# Redesigning a nanobody against an HMA domain-containing protein

Our target was an HMA domain-containing protein from Chitinophagaceae, possibly one domain of the full protein. Its site comprised several strands, neighboring acidic loops and part of a helix.

Target sequence: MHILVFKTNLEDMGLVHHAGRLLNPMSGIHRWNVDLHDNDNILRIEADLLVSPRQVEHLLQSAGFECEELAD

Starting nanobody: EVQLVESGGGVVQPGGSLRLSCAASGFTISDQFMYWYRQAAGIERELIATIYTPRYIKYVDSVKGRFTISRDNSENTMYLQMNSLRAEDTGLYYCARLPWDGYNKRYWGQGTLVTVSS

The predicted pose of the binder on its target:
Amino acid sequence: MHILVFKTNLEDMGLVHHAGRLLNPMSGIHRWNVDLHDNDNILRIEADLLVSPRQVEHLLQSAGFECEELAD
Amino acid sequence: EVQLVESGGGVVQPGGSLRLSCAASGFTISDQFMYWYRQAAGIERELIATIYTPRYIKYVDSVKGRFTISRDNSENTMYLQMNSLRAEDTGLYYCARLPWDGYNKRYWGQGTLVTVSS
């Protein structure tokens, strides 16, 4: 398990629900949420080690969302 | 049991410094979104500092350059170093974390009181 963290433009619950339709079926994601209090709408994902940040970025970007990993 | 316990508050003169601690138990702080808030009398809690990752830390303008958030993963403790304190910094300081089942929800500690007065 590892935690993946991204800047996004998921700024309201409608967009969060839309992103959830893409994330929820993705194999290896255990849970996720978005901090809506912050204007960078930070996405946190707990996932299997084989889930890469690039897979998440591609998935969301292909649907028209901004998504960029916050590297440690 | 998940707990956040703030400490380090006290009375200090303007221009002084304090270091607040937020001791966590029941979870590991290194992989959590953690926050400092403060609340002056009669005012809503104000977010003042956020740590998302070691490289992504945010402050509100009123404390930027004066306050520094940090974590000690070996002690499972978050800190707030407060320098150049002003009377308007007086208030109850809370640490918080984002629960997995919330989007604007916070899990709070009990708070530690900071009084800046001459």

Numbering runs sequentially along each chain, and residues belong to the binder unless marked as the target's. No affinities were measured; every structure and outcome is a prediction.

Initially, F33 in CDR1 lay against the target's strands, while Y52, Y56 and K58 in CDR2 met its aspartates. In CDR3, W100 spread across the strands and Y103 reached the helix. Each round was compared with the best design so far, which we'll call the reference.

## Round 1: F33W and Y103S

With F33W and Y103S, the binder's predicted hold loosened. The tryptophan exchanged contact with target V5 for target D35 and L43. Serine lost all the tyrosine's contacts, including those with target M13, V16 and L36. Either change could have been responsible.

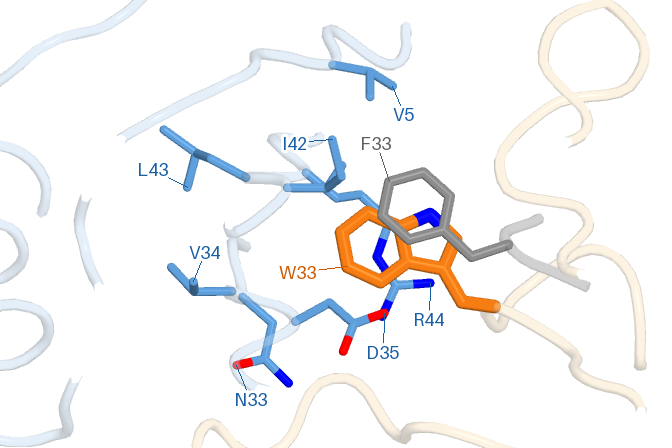
F33W near target V5, D35, I42 and R44, with the old side chain gray, the new one orange and target residues blue. The close-ups each come from a single predicted structure, whose polar contacts are dashed; a bond that most other predictions lack is treated as absent in the text.

## Round 2: K58R and P99I

Here K58R and P99I sharply lowered predicted binding. K58 had formed salt bridges with target D38 and D40, and the P99 backbone in CDR3 had hydrogen-bonded to target N33. The variant could not be placed reliably, leaving the cause unclear.

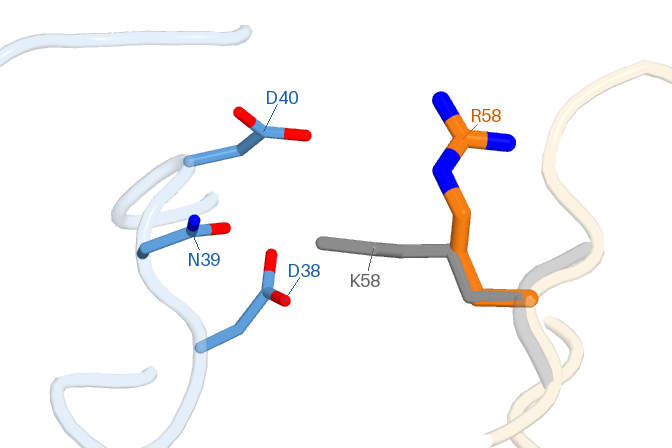
K58R overlaid on the earlier pose, beside target D38, N39 and D40.

## Round 3: T53M

According to the prediction, the T53M variant bound worse than the reference. This CDR2 position still touched target V5, but D31 left target I3 and Q32 lost its hydrogen bond to target R44. The longer side chain may have displaced CDR1.

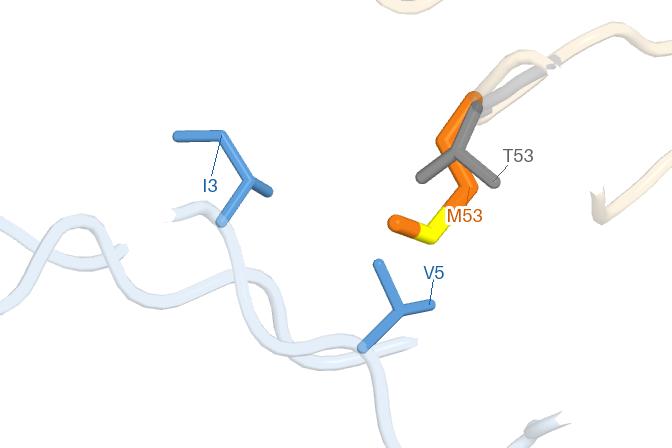
T53M near target I3 and V5, with the old binder overlaid on the new pose.

## Round 4: D31F and F33Y

With D31F and F33Y in CDR1, the modelled grip weakened. D31 had rested against target I3, and F33 against target V5, I42 and R44. The new pose was too uncertain to explain the loss.

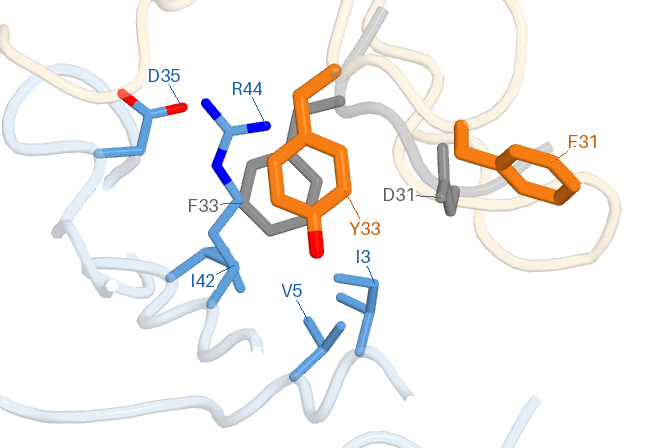
F33Y and D31F with target I3, V5, D35, I42 and R44.

## Round 5: Y52V

Y52V reduced computed binding. Tyrosine had hydrogen-bonded to target D35 and lain against target D35, D38 and I42, whereas valine only grazed target V5, I42 and L70. Shorter and without a hydroxyl, it probably could not engage the acidic loop.

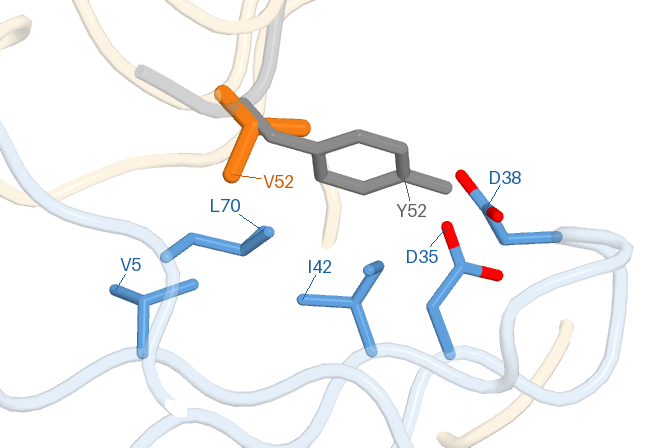
Y52V with target V5, D35, D38, I42 and L70.

## Round 6: Y103K

The Y103K variant was predicted to bind less well than the reference. Lysine found no stable partner, giving up the tyrosine's contacts with target M13, V16, N33, V34 and L36. That largely nonpolar patch presumably offered little to a charged side chain.

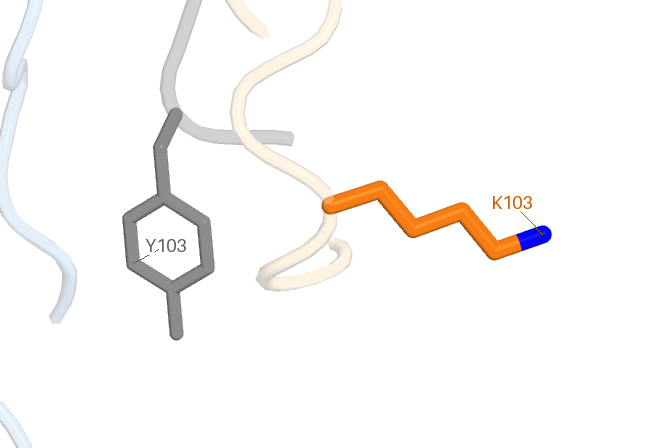
Y103K, with the old binder overlaid on the new pose.

## Round 7: F33T

With F33T, the predicted hold tightened, and this became the reference. Threonine gave up the ring's packing and merely brushed target R44. Meanwhile, D31 gained a salt bridge to target R31 and a backbone hydrogen bond to target R44, despite approaching the negative target E46. Removing bulk may have let CDR1 settle differently.

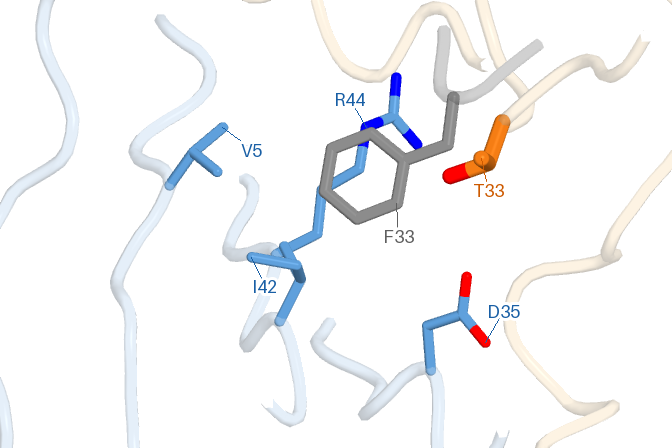
F33T with target V5, D35, I42 and R44.

## Round 8: D31T

Here D31T lowered predicted binding. The backbone bond to target R44 survived, but the salt bridge to target R31 disappeared. In this design, that attraction apparently outweighed any repulsion from target E46.

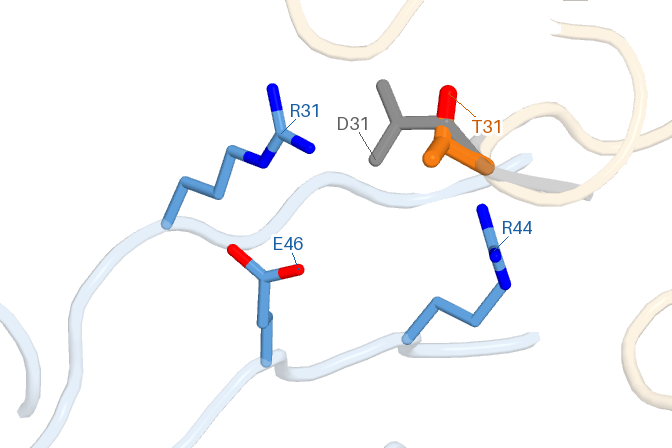
D31T with target R31, R44 and E46.

## Round 9: Y35R and R55Y

As modelled, the variant with Y35R and R55Y bound worse than the reference. In CDR1, position 35 traded a hydrogen bond with target D35 for a salt bridge. In CDR2, position 55 only skimmed target D72 before and after. Y52 lost a hydrogen bond to target D38, which may have helped offset the new charge pair.

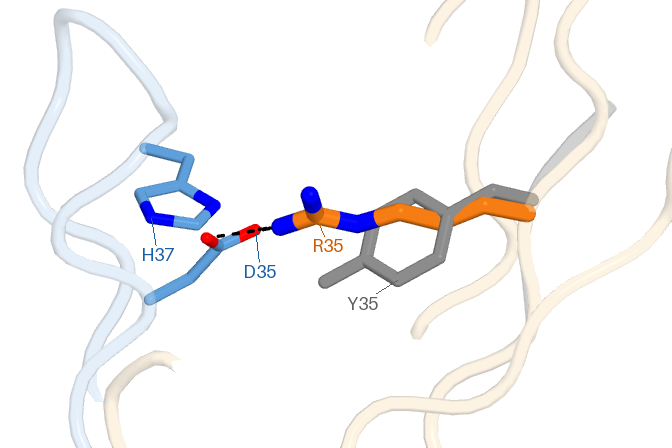
Y35R with target D35 and H37.

## Round 10: P99L and Y103S

With P99L and Y103S, the computed hold strengthened, and both were carried forward. Leucine kept the backbone bond to target N33, while serine surrendered the tyrosine's remaining contacts with target M13 and L36. Elsewhere, T33 gained a hydrogen bond to target R44 and D31 lost its salt bridge.

Replacing proline may have relaxed CDR3, though neither change was tested alone. Recall that Y103S had been part of a losing pair in round 1, with a different partner and background.

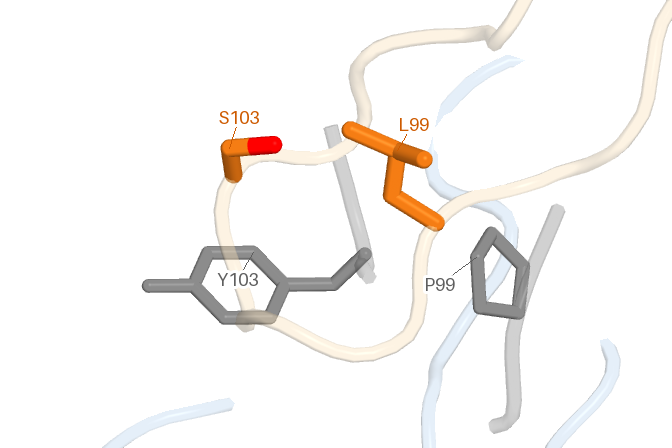
Y103S and P99L, with the old binder overlaid on the new pose.

## Round 11: Q32N and T33W

Together, Q32N and T33W greatly reduced predicted binding. Position 32 stayed at the fringe, near target R44. Tryptophan replaced threonine's hydrogen bond with packing against target D35, I42, L43 and R44, while D31 and Y52 lost their backbone bonds to that arginine. Bulk at 33 again seemed a plausible cause.

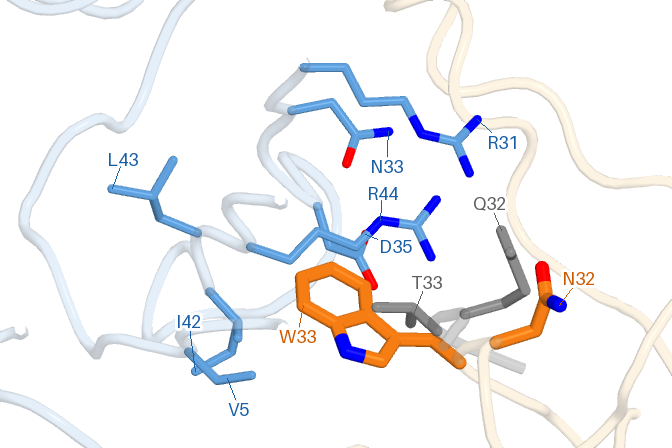
T33W and Q32N with target residues including R31, D35, I42 and R44.

## Round 12: D31G and N104G

According to the prediction, the variant with D31G and N104G bound far worse than the reference. G31 kept the backbone bond to target R44 but left target I3. In CDR3, N104 had hydrogen-bonded to target H37 and the backbone of target L36; glycine made only glancing contacts. Losing those bonds may have released this end of the interface.

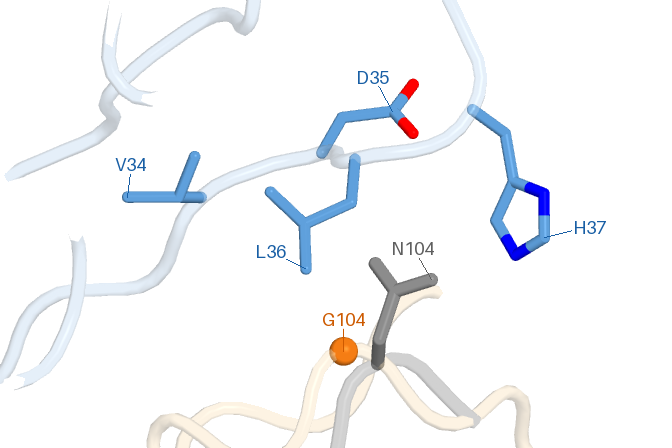
N104G with target V34, D35, L36 and H37.

## Round 13: Y52T

With Y52T, the modelled hold loosened dramatically. Threonine retained contact with target I42 and the backbone bond to target R44, but lost the hydrogen bonds to target D35 and D38. A hydroxyl apparently wasn't enough without the ring's reach.

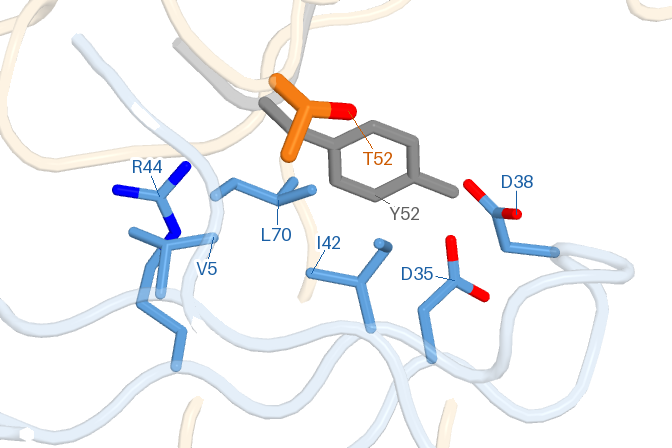
Y52T with target residues including D35, D38, I42 and R44.

## Round 14: Q32E and D101G

Here Q32E and D101G raised predicted binding, giving a new reference. Like glutamine, E32 only brushed target R31 and R44. In CDR3, D101 had lacked a steady partner, whereas G101 formed a backbone-to-backbone hydrogen bond with target W32. Glycine's flexibility may have allowed that pairing, and glutamate may have suited the nearby arginines, but their effects were not separated.

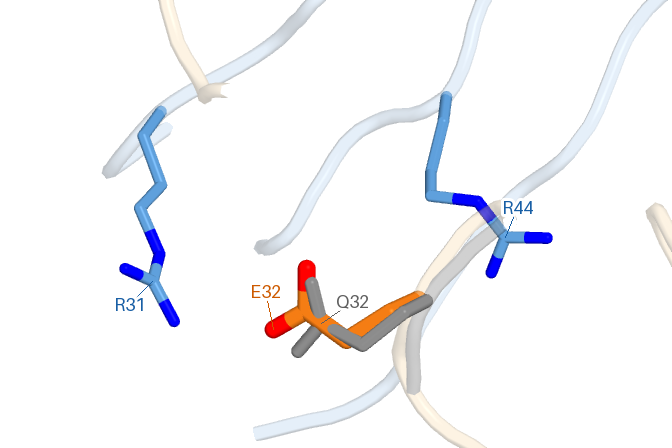
Q32E with target R31 and R44.

## Round 15: Y52D and R55A

The variant carrying Y52D and R55A was predicted to bind much worse than the reference. D52 lost the hydrogen bond to target D35 and put negative charge beside target D35 and D38, probably causing repulsion. Alanine kept only a trace of the arginine's contact with target D72.

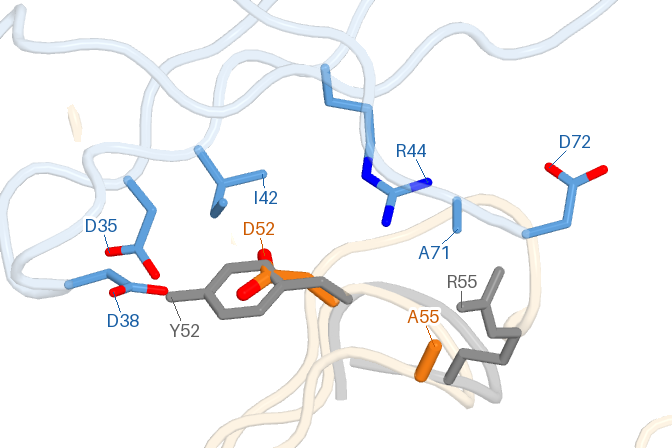
Y52D and R55A with target residues including D35, D38, I42 and D72.

## Round 16: D31G and S103T

With D31G and S103T, the predicted hold was essentially unchanged, and the reference stayed. G31 kept its backbone bond to target R44, shedding both contact with target I3 and the like-charge encounter with target E46. Position 103 still just grazed target M13. This pointed toward N104G as the main problem in round 12, although the background differed.

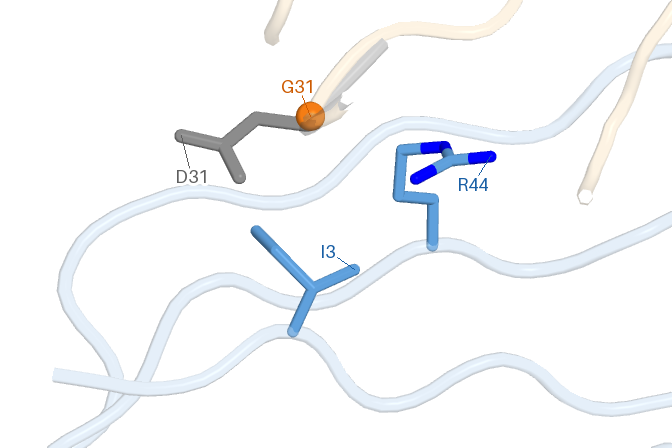
D31G with target I3 and R44.

## Round 17: D31T and G101E

D31T and G101E lowered computed binding steeply. T31 still touched target I3 but lost the backbone bond to target R44, and E101 lost the pairing with target W32. That fitted a preference for glycine at 101, though D31T alone had also hurt earlier.

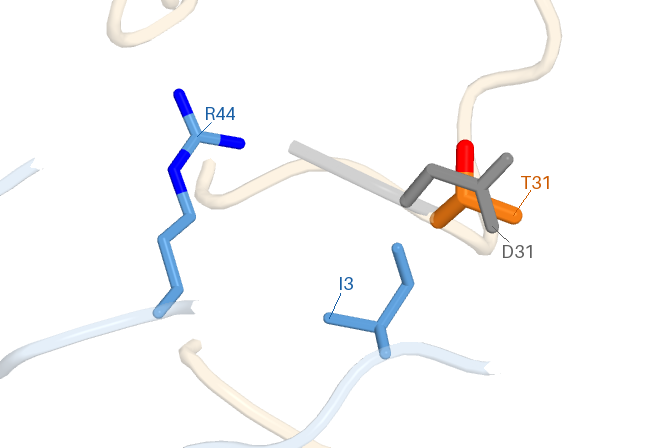
D31T with target I3 and R44.

## The resulting design

The best design came from round 14. It carried Q32E, F33T, P99L, D101G and Y103S, and was predicted to bind far better than the start, with a confidently modelled interface.

Final sequence: EVQLVESGGGVVQPGGSLRLSCAASGFTISDETMYWYRQAAGIERELIATIYTPRYIKYVDSVKGRFTISRDNSENTMYLQMNSLRAEDTGLYYCARLLWGGSNKRYWGQGTLVTVSS

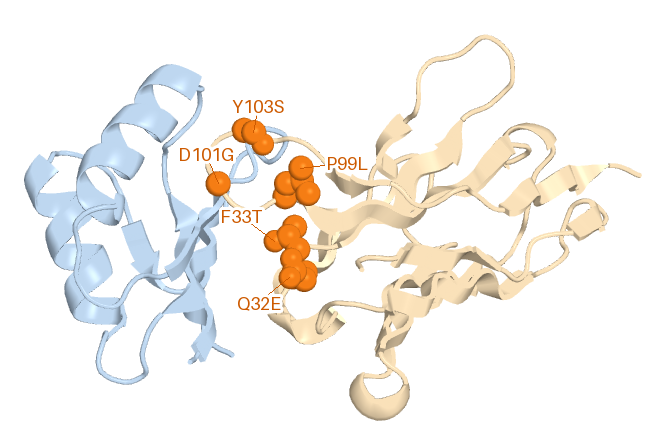
The final complex, with the target pale blue, the binder pale orange and changed side chains as orange spheres.

So what did this target want? At its acidic loop, the predictions favored tyrosine at 52, reaching target D35 and D38. Around it, the best design retained hydrogen-bonding side chains at Y35, Y56 and N104, and positive charges at K58 and R106.

Along the strands, they favored a small, polar threonine at 33 beside target R44. They also favored designs with L99 and G101, whose backbones bonded to target N33 and W32, though each arrived with another change. W100 supplied broad aromatic packing but was never varied.

The predictions argued against bulky rings at 33, short or acidic residues at 52, methionine at 53, threonine at 31 and lysine at 103. From paired changes only, they also cautioned against acids at 101 and glycine at 104.